How does a small helical protein grip a surface where greasy side chains sit among charged ones? This site, on a secretion system C-terminal sorting domain-containing protein from Flavobacteriales, mixes aromatic rings, leucines and prolines with acids and amides along its strands and loops. A binder has to cover the former while accommodating the latter.

The target: MLKKLLIVCLFSSLINPLKATIHEILVWNGYFQFMPNELPSVLLGDTIQWLPLDAPTMVHTITSTNIPSGAMPFDQIWQAPADTFFQYIPTHVGFYEYECTPHVNYNMVGSFTVNGTPGVEEVSLELSDLVYPNPASNSLSFKSNFMNYDFKIFDLNGSLVMNGISSNNIDISDLRSGVYHLILIMDKPKKIRLIII

The starting binder, with 82 residues in three helices: SKAAIAKFKEMKNRVDDLYLEKGSYKQQLEAAEAAGDDPELEEELEELMEETLDKVYEAMDAAEEFVKENGMTKDEIGEANQ

Here is the predicted structure of the unmutated complex.
Amino acid sequence: MLKKLLIVCLFSSLINPLKATIHEILVWNGYFQFMPNELPSVLLGDTIQWLPLDAPTMVHTITSTNIPSGAMPFDQIWQAPADTFFQYIPTHVGFYEYECTPHVNYNMVGSFTVNGTPGVEEVSLELSDLVYPNPASNSLSFKSNFMNYDFKIFDLNGSLVMNGISSNNIDISDLRSGVYHLILIMDKPKKIRLIII
Amino acid sequence: SKAAIAKFKEMKNRVDDLYLEKGSYKQQLEAAEAAGDDPELEEELEELMEETLDKVYEAMDAAEEFVKENGMTKDEIGEANQ
Repeated sequence: MLKKLLIVCLFSSLINPLKATIHEILVWNGYFQFMPNELPSVLLGDTIQWLPLDAPTMVHTITSTNIPSGAMPFDQIWQAPADTFFQYIPTHVGFYEYECTPHVNYNMVGSFTVNGTPGVEEVSLELSDLVYPNPASNSLSFKSNFMNYDFKIFDLNGSLVMNGISSNNIDISDLRSGVYHLILIMDKPKKIRLIII
Repeated sequence: SKAAIAKFKEMKNRVDDLYLEKGSYKQQLEAAEAAGDDPELEEELEELMEETLDKVYEAMDAAEEFVKENGMTKDEIGEANQ
């Protein structure tokens, strides 16, 4: 028991401290361009910051157009001198498009792709496991902080084989031995590989 | 002119590529700082960032001078963004 607690604490202490990145996009006012016009690798928790490359001589905007469902839209006026600073912290994985609305005819547009922060969150889940035992034979238990949510179990063909409400005693004795996917439906869905023996 | 638009588009793309390159060195520097075990790499990445940023400004100045020398209009500048 004590050795397990020490291992968990050590792994938690050794989680790579990923520093949030500030991605800088320059606004080239006189040339109708966001630079770079495409950011391919933004991580959840990073900051997007627009900065003036040149002093604004006209009115621009930084206006979201096509963003992931549930993401906060943005519509920032950009003109000198009061409005040449803007930050956005994306909270949703996906592809974000934005424009300068007055100058869309000059293709003054930009985009960025937000990826999840894999490794850190996935490593923590693997070390703590949502359910036990895994491999399992007749029953599963969800850990206490994952109880009372909807769950689904799929076989490798994608067929739903079981669903229910997570608890400390789920009867799986009717499932054949094999590999399954278990999805726990929370604000951020959790997915694990379930092995039934 | 079509030739001026095409050349300016080429110059813009170079500026964009250089600024992406600078951003890549920034990300690598942040990873190296978090690891904390290679101060020589940190110094190299800082130098690369500075050198690349200098190239960004030089390329931007060249593109702006090209626009002035060729009398490019706003519509022509905008077309080069296509």

Nothing here is measured: every structure and outcome comes from a prediction model. Each trial mutates the template, meaning the best binder so far.

## Trial 1: Y19W

Binder Tyr19, in the first helix, rests on target Glu24, Leu26, Met35 and Pro36. Is Y19W beneficial, detrimental or neutral?

Result: Beneficial, in the prediction, and it enters the template. Trp19 keeps Glu24 and Leu26, leaves the other two, and hydrogen bonds to the Glu24 backbone. That bond may help, but the pose shifts and binder Lys26 and Glu30 lose hydrogen bonds, so the cause is uncertain.

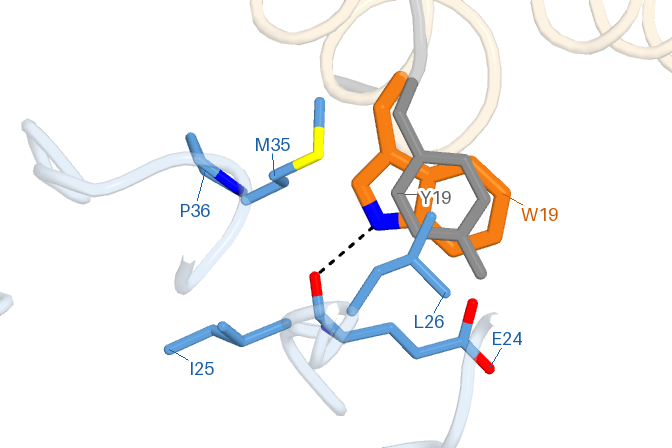
Y19W near target Glu24, Leu26, Met35 and Pro36, with the old side chain gray, the new one orange and the target blue. Each close-up shows one of several predicted models, with close polar atoms joined by dashes; the discussion ignores those that don't recur across predictions.

## Trial 2: E64L

In the second helix, Glu64 hydrogen bonds to target Trp28 and lies against both it and Tyr31. Does E64L improve affinity?

Result: No, predicted affinity drops sharply. The model finds no reliable pose, so there are no new contacts to read. Leucine's inability to hydrogen bond is one possible cause.

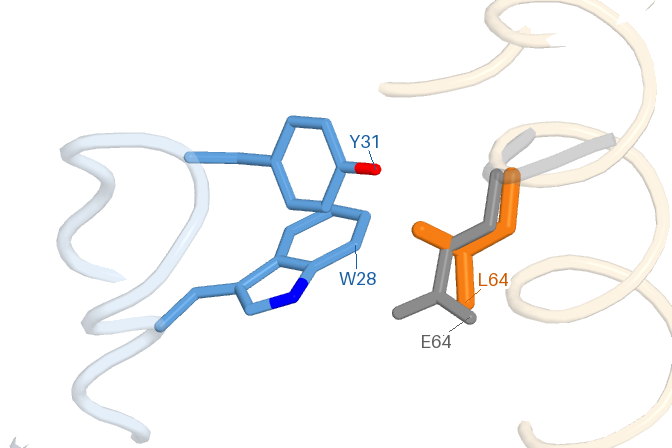
E64L with target Trp28 and Tyr31.

## Trial 3: E64M

Does E64M, a flexible nonpolar replacement for the same glutamate beside target Trp28 and Tyr31, hurt or help?

Result: It hurts predicted binding badly. Met64 touches both rings but loses the hydrogen bond, and a new bond from binder Lys12 to the target's Phe34 backbone does not compensate. Covering the rings seems insufficient.

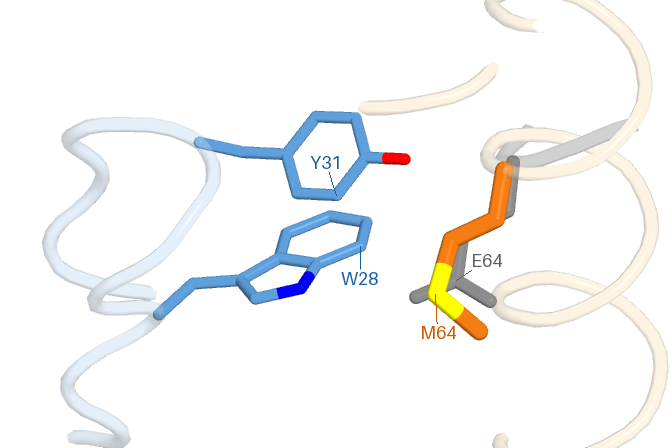
E64M beside target Trp28 and Tyr31.

## Trial 4: V15I

Val15, in the first helix, contacts target Met35. Does V15I compromise binding?

Result: It doesn't; it strengthens predicted binding and is carried forward. In a shifted pose, Ile15 reaches target Trp28 as well as Met35. The extra carbon probably fills nonpolar space between them.

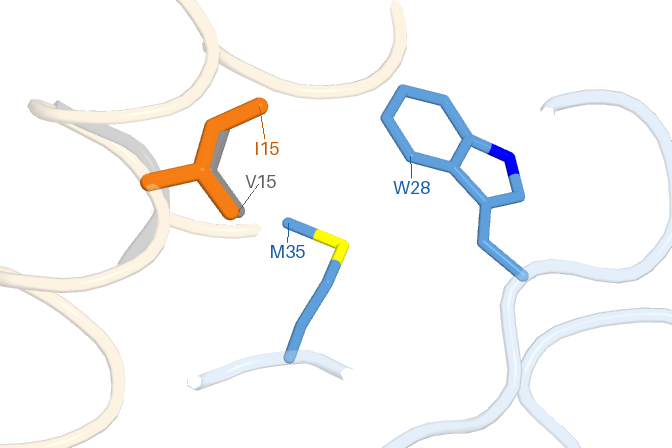
V15I with target Trp28 and Met35.

## Trial 5: L41Q and E64R

Leu41, in the second helix, has no lasting target contact, while Glu64 bonds to target Trp28. Which label suits L41Q with E64R: beneficial, detrimental or neutral?

Result: Detrimental, according to the model. Gln41 likewise makes no lasting contact, and Arg64 meets target Trp28 and Tyr31 without the hydrogen bond. That loss is the natural suspect, though this pair cannot assign blame.

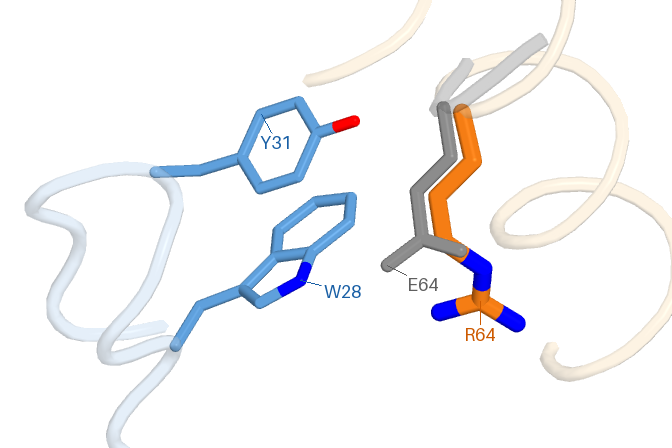
E64R beside target Trp28 and Tyr31.

## Trial 6: A32V

Ala32, in the first helix, has no consistent contact with the target. Can A32V raise affinity?

Result: No, predicted affinity is steady, and the template stays. Val32 finds no regular partner either. The pose shifts and binder Phe8 meets target Tyr31, without a clear benefit.

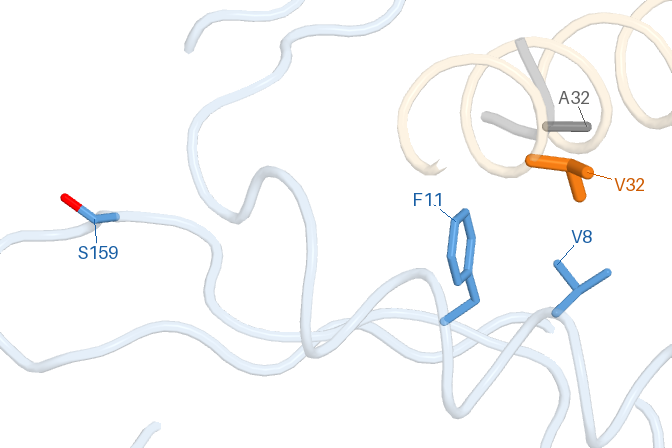
A32V, shown with target Val8, Phe11 and Ser159.

## Trial 7: K12S and W19I

Lys12 leans on target Gln33, while Trp19 covers target Glu24 and Leu26 and bonds to the Glu24 backbone. Do K12S and W19I together hurt or help?

Result: They help in the prediction, and both join the template. Ser12 hydrogen bonds to Gln33, and Ile19 trades Glu24 for a nonpolar patch of Leu26, Met35 and Pro36. As the pose shifts, binder Phe8 gains target Trp28 and Tyr31, and binder Lys26 regains its bond to the target's Ile22 backbone. Smaller side chains may let the helix settle better, but neither mutation can be credited alone.

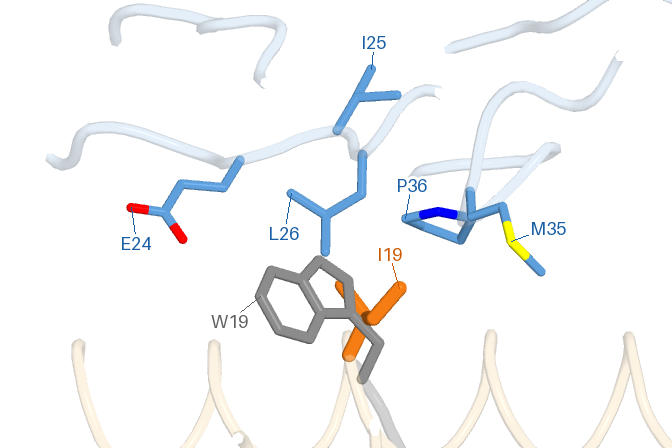
W19I among target Glu24, Leu26, Met35 and Pro36.

## Trial 8: D16Q

Asp16, in the first helix, sits against target Pro36. Does D16Q compromise binding?

Result: No, modelled binding is intact but no better, so Asp16 stays. Gln16 hydrogen bonds to target Gln33 and the backbones of Phe34 and Asn37. These bonds may merely replace ones to water, and binder Asn81 also loses its packing against target Asn107.

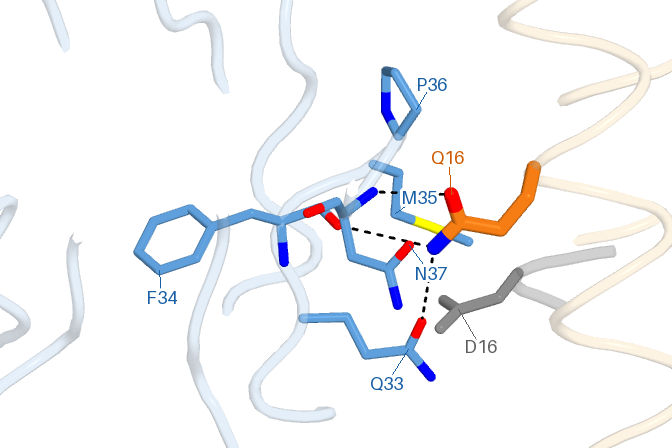
D16Q along target Gln33 through Asn37.

## Trial 9: E64R

Glu64 bonds to target Trp28 and touches Tyr31, but also lies near the like-charged target Asp54. Is E64R alone beneficial, detrimental or neutral?

Result: Detrimental, by prediction. Arg64 keeps only Tyr31. Leucine, methionine and arginine all lack glutamate's carboxylate, which suggests that accepting a hydrogen bond from Trp28 matters more than relieving the repulsion.

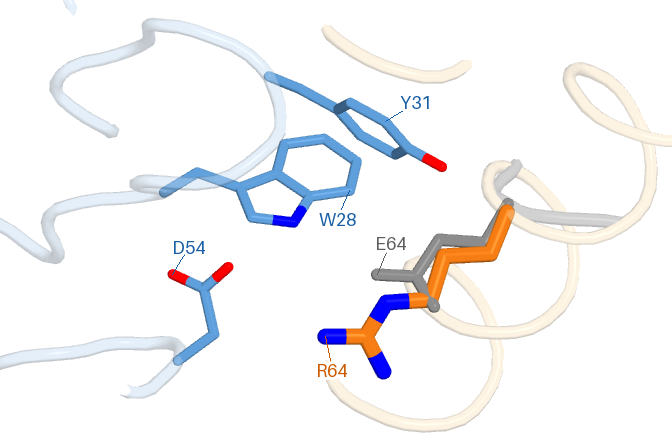
E64R with target Trp28, Tyr31 and Asp54.

## Trial 10: V67I

Val67, in the second helix, presses on target Tyr31. Does V67I improve affinity?

Result: No, computed affinity falls. Ile67 still touches Tyr31, but binder Phe8 loses that ring and binder Lys26 loses its backbone bond. The extra carbon may crowd an already filled spot.

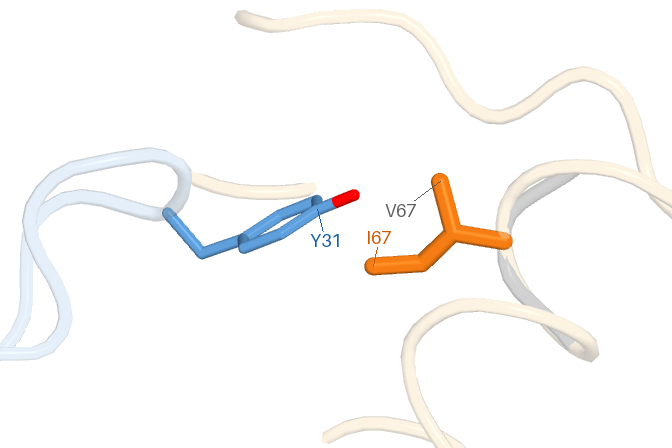
V67I against target Tyr31.

## Trial 11: A34K

Ala34, in the first helix, only grazes target Pro17. Does A34K hurt or help?

Result: Neither, in the model, and it is set aside. Lys34 just brushes target Leu18, probably too peripheral a contact to matter.

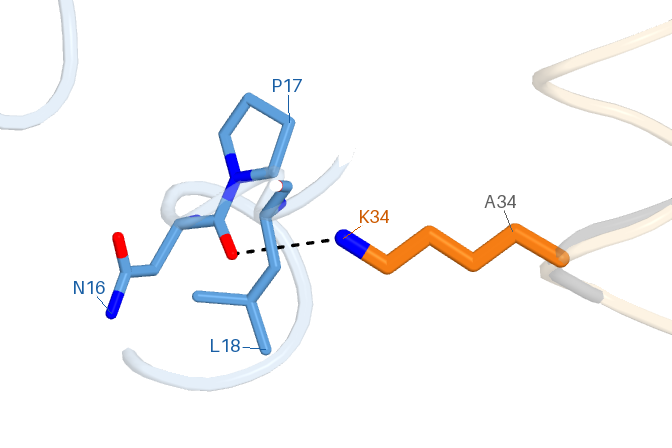
A34K near target Asn16, Pro17 and Leu18.

## Trial 12: M60K

Met60, in the second helix, lies on target Trp28 and Leu53. Does M60K compromise binding?

Result: It doesn't; predicted binding strengthens, and the template takes Lys60. It keeps both contacts and adds target Asp54, while binder Asp16 gains a bond to the target's Asn37 backbone. Lysine's carbon chain can stand in for methionine, and its charge plausibly suits the nearby acid, although no salt bridge appears.

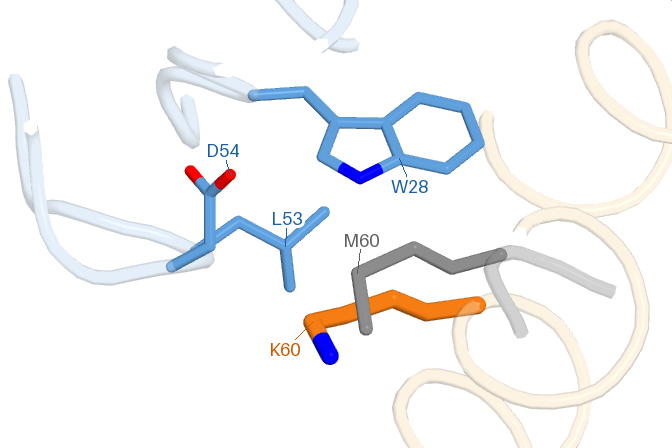
M60K with target Trp28, Leu53 and Asp54.

## Trial 13: A34S and K60P

Ala34 now has no regular partner, and Lys60 spans target Trp28, Leu53 and Asp54. Are A34S and K60P together beneficial, detrimental or neutral?

Result: Detrimental, as computed. Ser34 skims target Lys19, Pro60 loses Asp54, and binder Glu64 stops packing on Trp28. Proline may distort the helix, though the pair leaves that unproven.

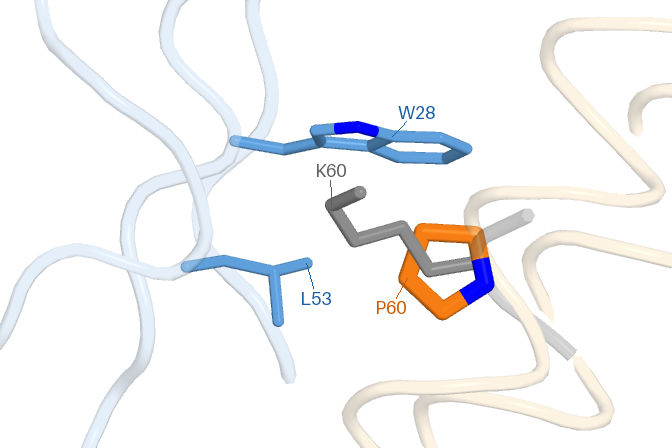
K60P beside target Trp28 and Leu53.

## Trial 14: E79R

Glu79, in the third helix, has only a glancing contact with target Asn107. Does E79R increase affinity?

Result: No, predicted affinity holds level, and the template is unchanged. Arg79 is equally marginal, so its charge probably matters little. A salt bridge between binder Lys26 and target Glu24 appears without evident gain.

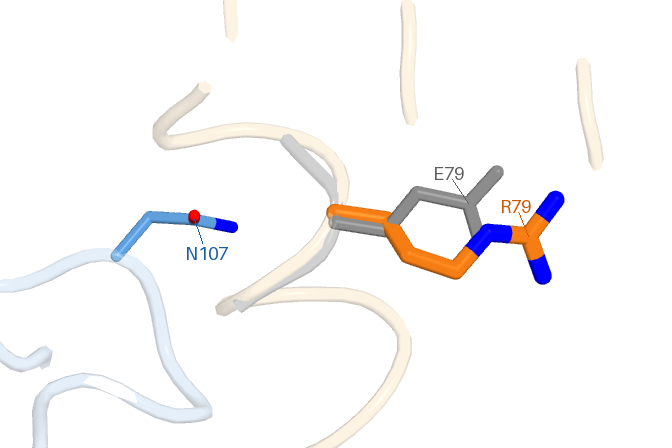
E79R near target Asn107.

## Trial 15: Q82R

Gln82, the binder's last residue, rests on target Asn107. Does Q82R hurt or help?

Result: Neither, by prediction, so Gln82 remains. Arg82 makes the same contact, suggesting that either long polar side chain will do.

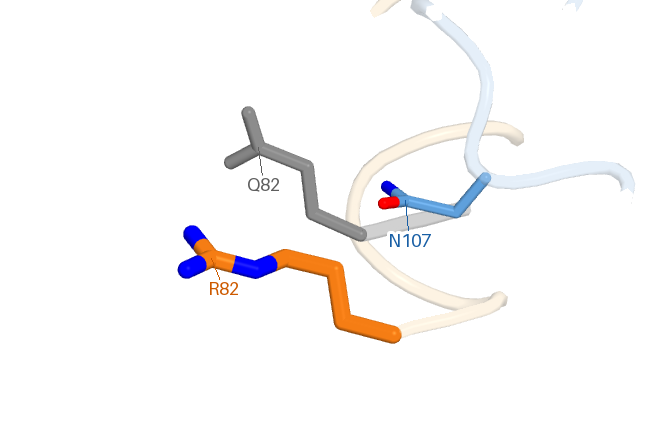
Q82R beside target Asn107.

## Trial 16: D16W and K74F

Asp16 touches target Pro36 and bonds to the Asn37 backbone, while Lys74, in the third helix, lies on target Phe32 and Tyr106. Do D16W and K74F compromise binding?

Result: Yes, modelled binding is compromised. Trp16 keeps Pro36 but loses the bond, Phe74 adds no partners, and binder Asn81 stops packing on target Asn107. The lost bond may contribute, but either mutation could be responsible.

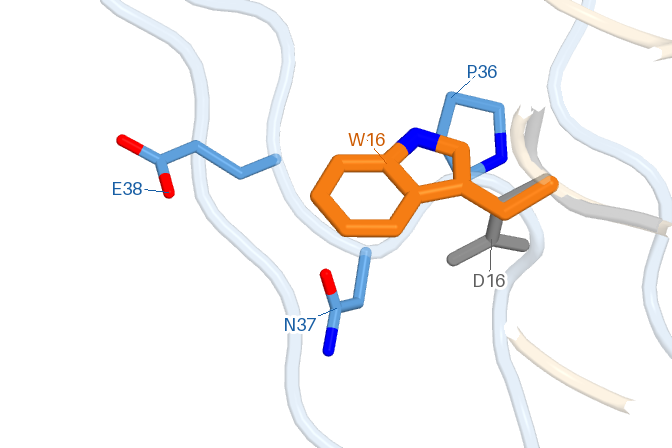
D16W with target Pro36, Asn37 and Glu38.

## Trial 17: N81L

Near the end of the third helix, Asn81 hydrogen bonds to target Gln33 and the backbones of Tyr31, Phe32 and Tyr106, and touches Asn107. Is N81L beneficial, detrimental or neutral?

Result: Detrimental, the model predicts. Leu81 only rests against Gln33. It is similar in size to asparagine, but lacks the amide that donates and accepts hydrogen bonds, which likely explains the decline.

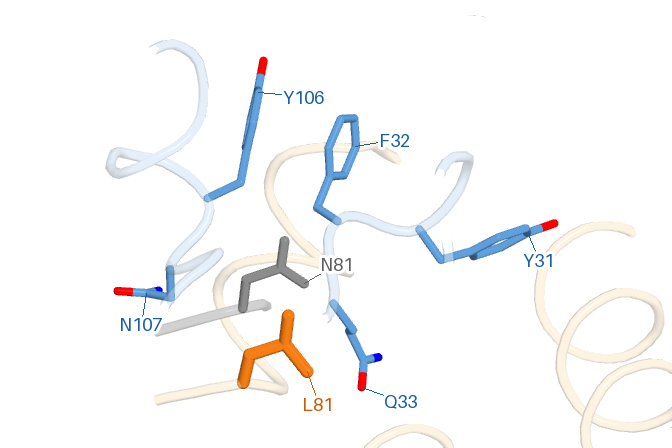
N81L among target Tyr31, Phe32, Gln33, Tyr106 and Asn107.

## Trial 18: Y57H and K60Y

Tyr57 and Lys60, in the second helix, both contact target Leu53, and Lys60 also meets Trp28 and Asp54. Do Y57H and K60Y improve affinity?

Result: No, predicted affinity drops steeply. His57 has no lasting contact, Tyr60 loses Asp54, and binder Glu30 loses its bond to target Thr21. Less cover on Leu53 and the missing positive charge may both contribute.

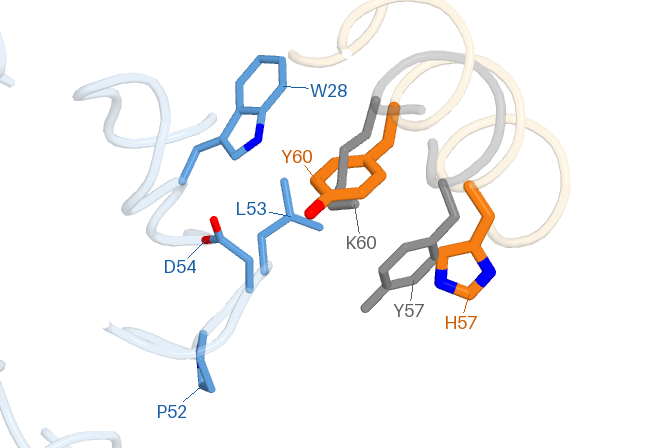
Y57H and K60Y with target Trp28, Pro52, Leu53 and Asp54.

## What this target wants

The best design is the template from trial 12, carrying K12S, V15I, Y19I and M60K. Its modelled interface is confident, and its predicted binding is far better than the starting binder's.

Its sequence: SKAAIAKFKEMSNRIDDLILEKGSYKQQLEAAEAAGDDPELEEELEELMEETLDKVYEAKDAAEEFVKENGMTKDEIGEANQ

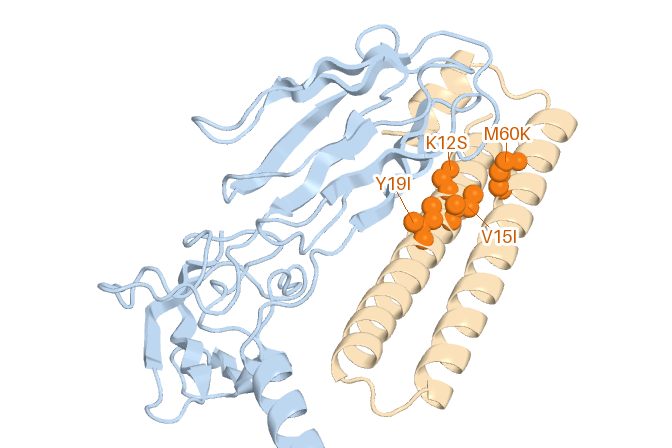
The final complex, with the target pale blue, the binder pale orange and side chains that differ from the start as orange spheres.

In the first helix, the predictions favor compact nonpolar side chains: Ile15 on target Trp28 and Met35, and Ile19 on target Leu26, Met35 and Pro36. Ile19 is supported only together with Ser12, which bonds to target Gln33. Binder Phe8 covers target Trp28 and Tyr31, and position 16 accepts aspartate or glutamine.

Further along, they favor Glu64 bonded to target Trp28, Lys60 reaching toward target Asp54, valine at 67 against target Tyr31, and Asn81 bonded to the target backbone. Binder Tyr57 and Lys74 are reasonable to keep, though each is replaced only as part of a pair.

The predictions argue against trading the hydrogen bonds at binder positions 64 and 81 for nonpolar contact, reversing the charge at 64, or enlarging Val67 to isoleucine. Proline and tyrosine at 60 are suspect, with evidence from pairs only, and the mutations tried alone at 32, 34, 79 and 82 offer no clear gain.